The target was a JAB domain-containing protein from Thermococci.

Target sequence: MRVKIRRELLEYLLELAKSFYPREVAGFLRMKDGVFEEVLIVPKGFFGESSVYFDLTLMPHDESIKGTFHSHPSPFPYPSEGDLMFFSKFGGIHIIAAFPYDEDSVKAFDSEGREVELEVID

Starting nanobody sequence: QVQLVESGGGVVQPGRSLRLSCAASGFTVSKSPMGWYRQAPGKQRELVASITAKKGTTNYADSVKGRFTISRDNSKNTMYLQMNSLKPEDTAVYYCATGSGEPPGGENGLHWGQGTQVTVSS

Modelled complex:
């Protein structure tokens, strides 16, 4: 399965992660016509650092939300055990950007934590 | 099974050099992002140096730029940290870490070594 994201969105997310460093940033990703195009930023710690559990009552009621994004202050774009628990409950596609927040420090995962290919669309 | 074993720590005088080694097994160092962290007494663990998986881009904490160099030797499956011009504030336990993509990782998807003590004192 290939997951598509607008270059404009990816660049925005990476710049946002840089500006928040060393703090994490997280958000819900909206999909239009099979391409992630928008983000709704959520409070810090909601998805990041496995010390904060996910609260489903804060999830937006929006059918176009098909995934999440969060940043790691570490250089490792891989899900923690807490991230994996969150992914399995949320479903959809999950994008992690790691320091230094360039394109080769970004990875995408399905709800089971398996890496999926991320295709950047201009 | 991912394993990381640090070595090369010791007690040295200010201005001297040490080279730390991180011998890896269960994954290939040239294909994984890796980093060195340190934790001084009473302080939180901090990222000192990192190297990305694809491009091998290196990054350093401001406190060690120009003095420390991270590198990898693919033939030995080992990462190094060359520490020059050591200062008393570099005293810490040094840990190597990787996000090899083997779930579940530790905190934030990381696998850690046991650490090696570096003490810089006059």
């Amino acid at each position: 399965m290939r997951v598509k994201i607008r270059r404009e969105l990816l660049e925005y997310l990476l710049e946002l992660a840089k500006s928040f460093y060393p703090r994490e940033v997280a958000g819900f990703l909206r999909m239009k016509d099979g391409v992630f195009e928008e983000v709704l930023i959520v409070p810090k710690g909601f998805f990041g650092e496995s010390s904060v559990y996910f609260d489903l009552t804060l999830m937006p009621h929006d059918e176009s939300i098909k995934g999440t994004f969060h940043s790691h202050p570490s250089p490792f774009p891989y899900p923690s055990e807490g991230d994996l628990m969150f992914f399995s409950k949320f479903g959809g596609i999950h994008i992690i950007a790691a320091f230094p927040y360039d394109e080769d420090s970004v990875k995408a995962f399905d709800s089971e934590g398996r890496e999926v290919e991320l295709e950047v669309i201009d | 099974q991912v394993q990381l074993v640090e070595s090369g720590g010791g007690v040295v005088q200010p201005g001297r050099s040490l080279r730390l080694s991180c011998a890896a097994s269960g994954f290939t160092v040239s294909k994984s992002p890796m980093g060195w962290y340190r934790q001084a007494p009473g302080k939180q663990r901090e990222l000192v140096a990192s190297i990305t998986a694809k491009k091998g881009t290196t990054n350093y904490a401001d406190s060690v730029k120009g003095r420390f160099t991270i590198s990898r030797d693919n033939s030995k499956n080992t990462m190094y940290l060359q520490m020059n011009s050591l200062k008393p504030e570099d005293t810490a336990v040094y840990y190597c870490a990787t996000g090899s993509g083997e779930p579940p990782g530790g905190e934030n998807g990381l696998h850690w070594g046991q650490g090696t003590q570096v003490t810089v004192s006059s």

All structures and effects on binding described here are a model's predictions, presumably reasonable but never measured.

In the first trial, the binder's Ser50→Arg variant was predicted to perform worse against the target than the starting design. Ser50, in CDR2, had rested against the target's Pro75, whereas the variant could not be placed reliably. A long, charged side chain was probably ill suited to this largely nonpolar patch. (Residues are numbered sequentially along each chain.)

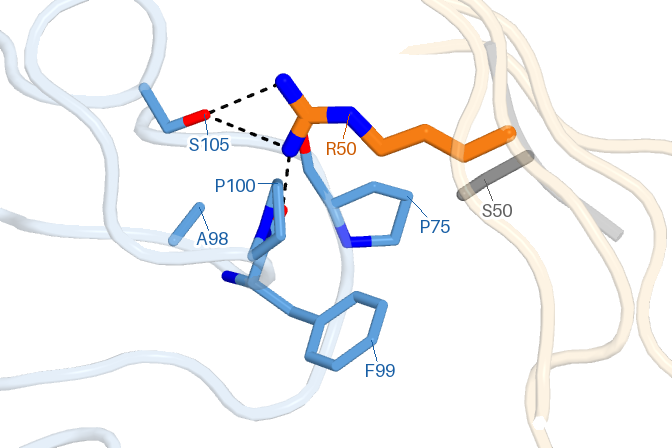
Ser50→Arg near target Pro75, Ala98, Phe99, Pro100 and Ser105, with the old side chain gray, the new one orange and target residues blue. The close-ups each come from a single predicted structure, whose polar contacts are dashed; the text counts only contacts that most of the models share.

With Pro33→Leu, the binder was expected to grip the target less well than the starting design. The CDR1 proline had lain against the target's Phe76 and Tyr78, and leucine left the binding mode uncertain. Since both residues are nonpolar, the compact ring or its restraint on the backbone may have been what mattered.

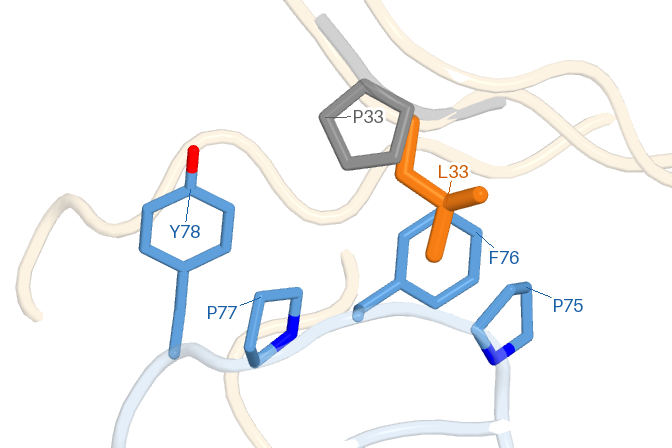
Pro33→Leu, overlaid on the earlier pose, with target Pro75, Phe76, Pro77 and Tyr78.

According to the model, Gly35→Tyr probably impaired recognition of the target relative to the starting design. This CDR1 glycine had only grazed the target's Phe76, and no convincing complex emerged with tyrosine. The absence of a side chain may have left room for the target's ring.

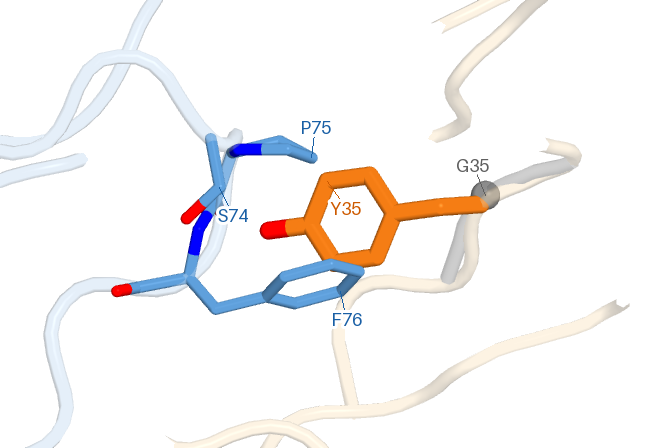
Gly35→Tyr, overlaid on the earlier pose, with target Ser74, Pro75 and Phe76.

With the starting design as the baseline, Ser50→Pro + Gly101→Asp greatly raised predicted affinity. Where serine had met only the target's Pro75, proline also reached Phe99 and Pro100, plausibly because its nonpolar ring fitted among theirs. In CDR3, Asp101 settled against the target's Tyr78, which glycine had scarcely reached. Elsewhere, the binder's Thr57 gained a hydrogen bond to the target's Asp102. Neither mutation was tested alone, and both were carried forward in the best design so far.

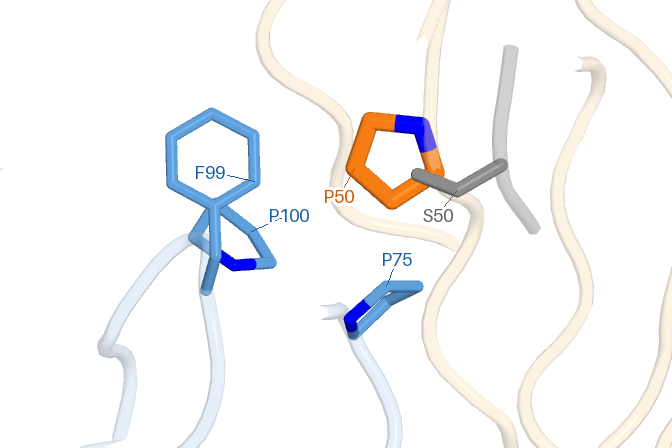
Ser50→Pro beside target Pro75, Phe99 and Pro100.

Placed in this new design, Thr52→Tyr + Asn59→Leu appeared highly unfavorable to modelled binding. In CDR2, Thr52 had contacted the target's Pro100 and hydrogen-bonded to its Asp104, while Asn59 had leaned on the target's Phe99. The variant had no dependable pose. Replacing a small hydrogen-bonding residue with a bulky ring was a plausible cause, although this trial could not separate the two mutations.

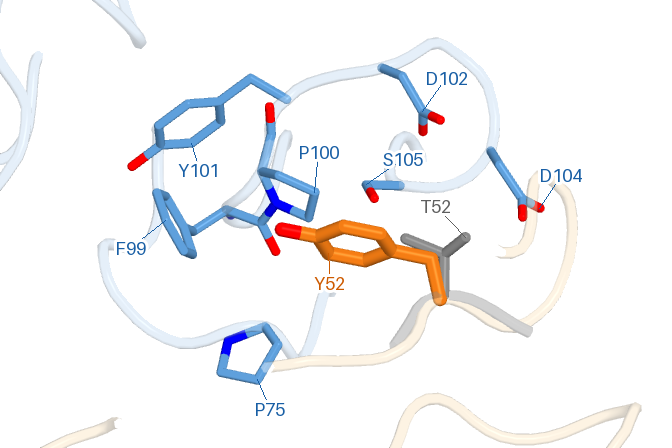
Thr52→Tyr, overlaid on the earlier pose, with target residues including Pro100, Asp102 and Asp104.

The Met34→Val variant performed far worse in the prediction than the best design so far. Met34, in CDR1, had made only marginal contact with the target's Pro75 and Phe76, so the contacts did not explain why the variant lacked a clear pose. This position usually points into a nanobody's core, where a shorter, branched residue might alter support for the loop.

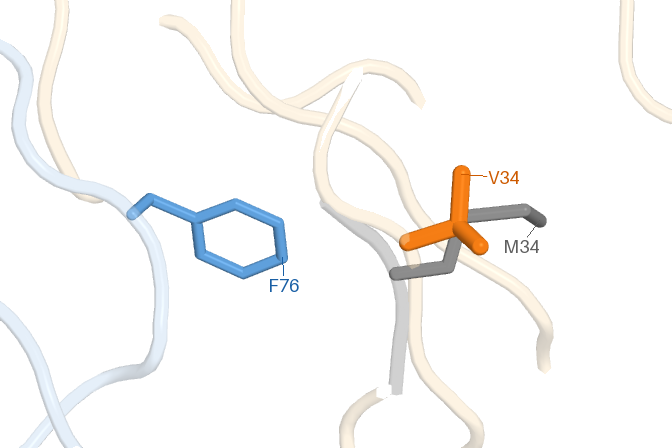
Met34→Val with target Phe76.

With Pro50→Asn, the binder's computed grip was far weaker than that of the best design so far. Proline had nestled against the target's Pro75, Phe99 and Pro100, and the asparagine variant could not be positioned with confidence. A polar amide was presumably a poor match for these rings.

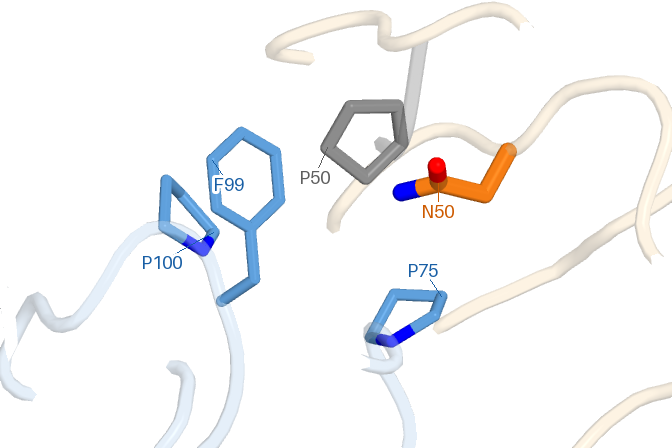
Pro50→Asn beside target Pro75, Phe99 and Pro100.

The model indicated that Leu110→Thr probably enhanced recognition relative to the best design so far. This CDR3 position lay against the target's Phe76 both before and after, so the contacts offered no clear explanation. The smaller, more polar threonine may simply have suited the loop better. The mutation was kept alongside Pro50 and Asp101 in the binder.

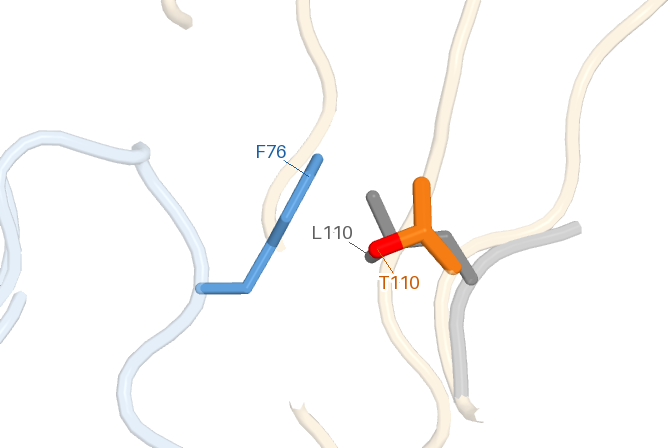
Leu110→Thr beside target Phe76.

Relative to that updated design, Pro50→Met + Asp101→Phe sharply lowered predicted affinity. The binder's Pro50 had engaged the target's Pro75, Phe99 and Pro100, and its Asp101 the target's Tyr78, but the variant yielded no trustworthy arrangement. Larger hydrophobic residues might seem natural partners for these rings, yet at least one apparently fitted poorly.

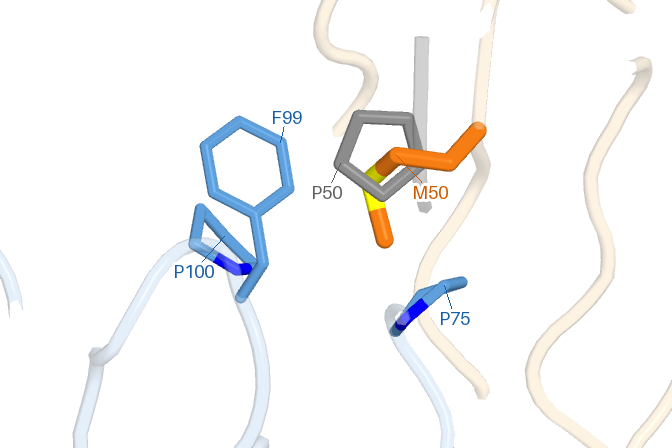
Pro50→Met beside target Pro75, Phe99 and Pro100.

Introduced into the best design so far, Gly56→Glu + Thr98→Gln seemed very unfavorable to computed binding. Gly56 in CDR2 had brushed the target's Asp104, and Thr98 in CDR3 the target's Phe76. The variant's placement was uncertain, and such light contacts explained little. Glutamate could have been repelled by the aspartate, or either mutation could have distorted its loop.

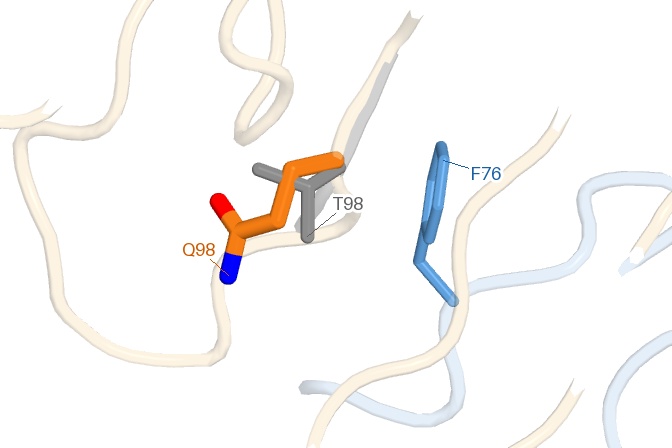
Thr98→Gln, overlaid on the earlier pose, with target Phe76.

Against the target, the Ala53→Pro + Lys55→Asp variant was predicted to fare far worse than the best design so far. In CDR2, Ala53 had hardly touched the target's Asp104, whereas Lys55 had lain against it and formed a backbone hydrogen bond to it. No reliable complex was obtained. The charge reversal may have repelled Asp104, and proline may have bent the turn that held it.

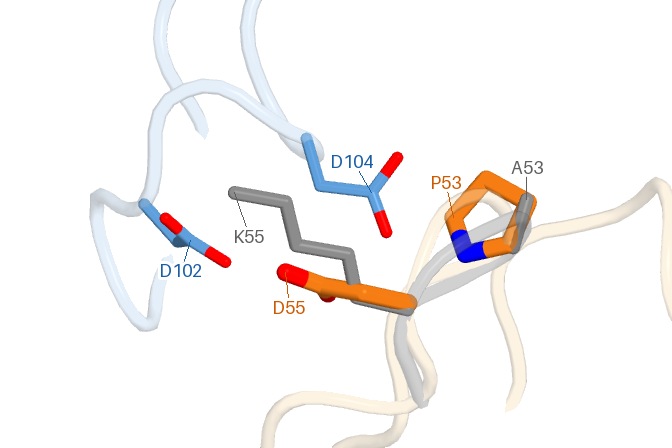
Ala53→Pro + Lys55→Asp, overlaid on the earlier pose, with target Asp102 and Asp104.

With Pro50→Ser + Lys54→Arg, the binder was expected to hold the target less firmly than the best design so far. Arg54 formed a salt bridge with the target's Asp104, where lysine had made a backbone hydrogen bond. Ser50, however, retained only Pro75 of proline's partners on the target. The binder's Thr52 no longer fitted closely against Asp104, its Thr57 lost both contact and hydrogen bond with the target's Asp102, and its Asp101 came near the target's like-charged Glu115. The new salt bridge apparently could not offset a looser fit across CDR2.

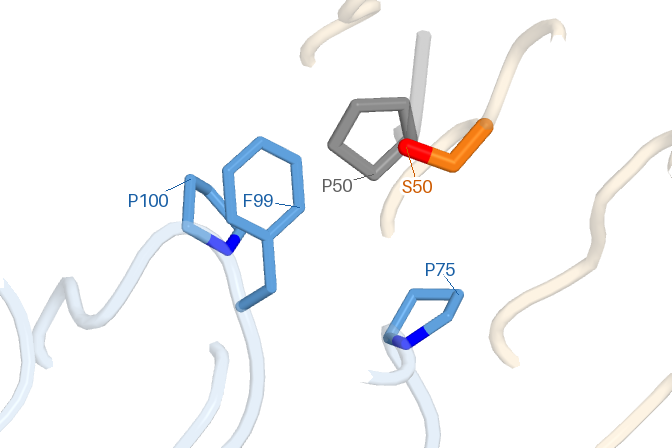
Pro50→Ser beside target Pro75, Phe99 and Pro100.

In the model, Thr52→Tyr alone probably impaired recognition severely compared with the best design so far. Threonine's contact with the target's Pro100 and hydrogen bond to its Asp104 gave way to an unresolved pose. Tyrosine also bears a hydroxyl, but presumably held it too far out, on too large a ring. This mutation could thus have accounted for the earlier result with Asn59→Leu, whose own effect remained unknown.

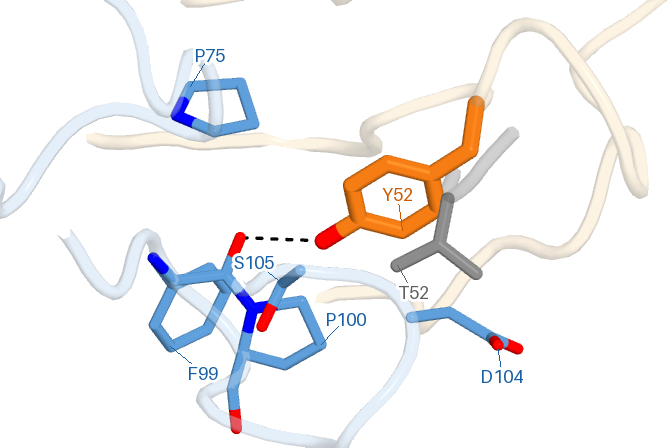
Thr52→Tyr with target Pro75, Phe99, Pro100, Asp104 and Ser105.

Compared with the best design so far, Gly56→Gln + Thr98→Leu greatly lowered computed affinity. The original binder residues had made only glancing contact with the target's Asp104 and Phe76, respectively, and the variant found no well-defined position. Because glutamine is neutral, charge repulsion could not explain both trials at this pair of sites. The CDR2 turn may have needed glycine's flexibility, or position 98 may have lacked room for a longer side chain.

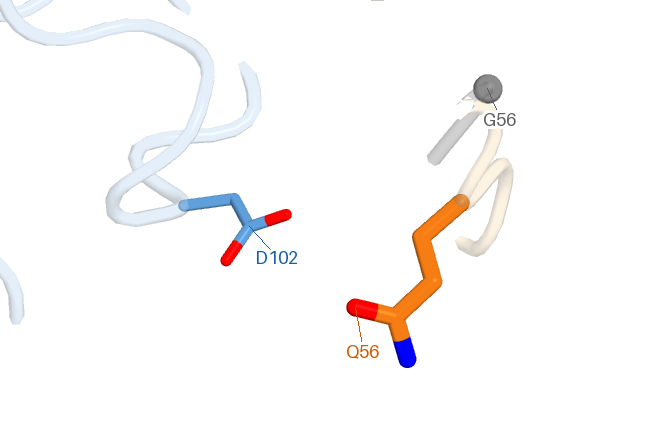
Gly56→Gln, overlaid on the earlier pose, with target Asp102.

When placed in the best design so far, Thr57→Lys + Ser100→Gln seemed largely inconsequential for predicted binding. In CDR2, Lys57 stayed against the target's Asp102 but lacked threonine's hydrogen bond to it and its contact with the target's Pro100. In CDR3, Gln100 skimmed the target's Tyr78 just as serine had. A positive charge near Asp102 may have made up for the lost interactions. Neither mutation was retained.

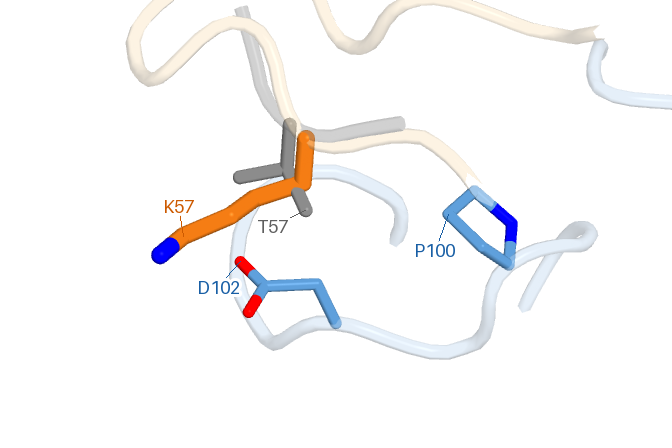
Thr57→Lys beside target Pro100 and Asp102.

The Lys55→Asn variant was predicted to perform far worse against the target than the best design so far. The binder's Lys55 had rested on the target's Asp104 and made a backbone hydrogen bond to it, but asparagine gave no credible complex. Since even a neutral replacement fared poorly, the loss of lysine's positive charge or length may also have contributed to the earlier result with aspartate.

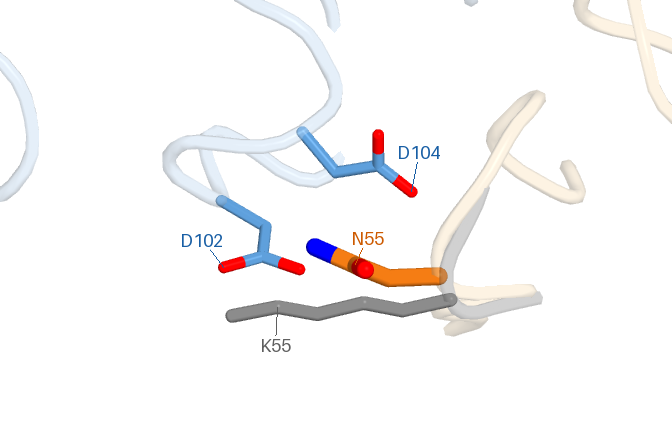
Lys55→Asn, overlaid on the earlier pose, with target Asp102 and Asp104.

With Pro33→Ile + Ser100→His, the binder's modelled grip was much weaker than that of the best design so far. Its Pro33 had sat against the target's Phe76 and Tyr78, while its Ser100 had only just reached Tyr78, and the variant's orientation remained unclear. Position 33 had already fared poorly with leucine, whereas position 100 had tolerated glutamine, so losing proline was the likelier cause, though histidine could not be excluded.

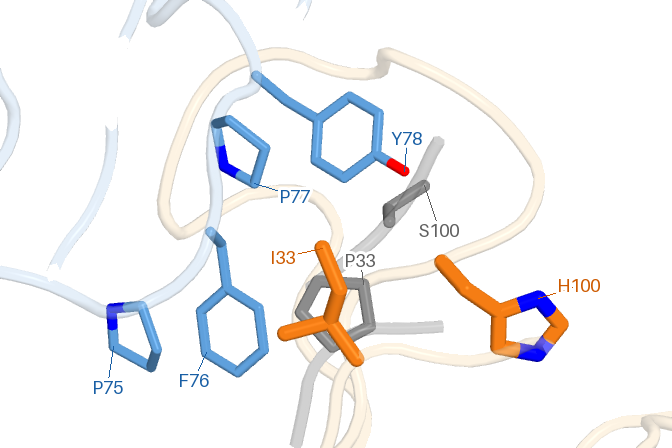
Pro33→Ile + Ser100→His with target Pro75, Phe76, Pro77 and Tyr78.

According to the model, Pro103→Phe + Gly106→Ser probably impaired recognition greatly relative to the best design so far. In CDR3, Pro103 had lightly touched the target's Leu84, whereas phenylalanine made no consistent contact. Position 106 exchanged faint contacts with the target's Tyr78 and Pro79 for one with its Glu81. These small changes did not explain so large a loss, but replacing a proline and a glycine together may have reshaped the loop.

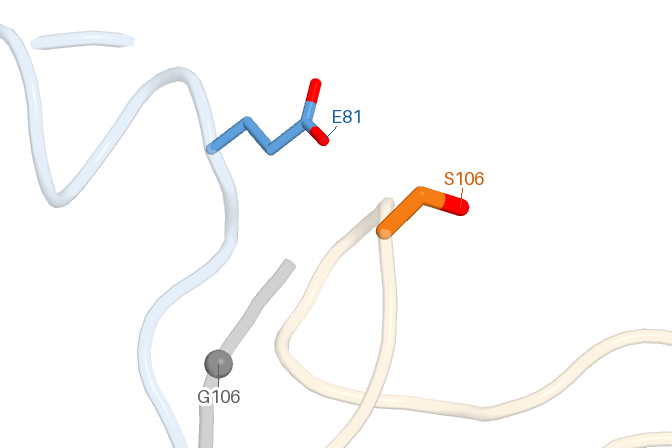
Gly106→Ser beside target Glu81, with the earlier binder overlaid on the new pose.

The best design overall carried Ser50→Pro + Gly101→Asp + Leu110→Thr. It was predicted to bind far better than the starting design, and its interface was modelled with moderate confidence.

Final nanobody sequence: QVQLVESGGGVVQPGRSLRLSCAASGFTVSKSPMGWYRQAPGKQRELVAPITAKKGTTNYADSVKGRFTISRDNSKNTMYLQMNSLKPEDTAVYYCATGSDEPPGGENGTHWGQGTQVTVSS

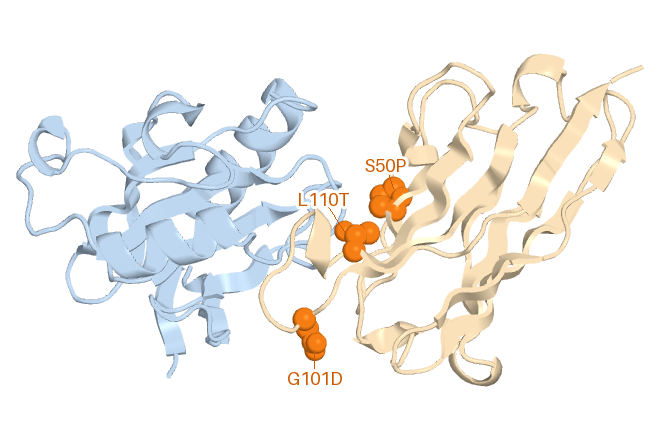
The whole final complex, with the target pale blue, the binder pale orange and the side chains that differ from the start as orange spheres.

Taken together, the predictions favored compact side chains against the target's proline and aromatic rings. The binder's Pro50, supported by Leu47 and Asn59, covered the target's patch of Pro75, Phe99 and Pro100, while the binder's Pro33, Asp101 and Thr110 met the target's Phe76 and Tyr78. Within CDR3, Pro104 also rested on the target's Glu81, and Gly105 formed a backbone hydrogen bond with the target's Pro79. Opposite the target's acidic Asp102 and Asp104, the predictions favored small hydroxyl-bearing residues and positive charge, supplied in CDR2 by Thr52, Thr57, Lys54 and Lys55, although position 57 also appeared to accept lysine.

The predictions argued against bulky rings at binder positions 35 and 52, and against replacing the binder's Pro33, Met34, Pro50 or Lys55. On the weaker evidence of paired mutations, they also favored preserving the glycines and prolines that probably shaped CDR2 and CDR3.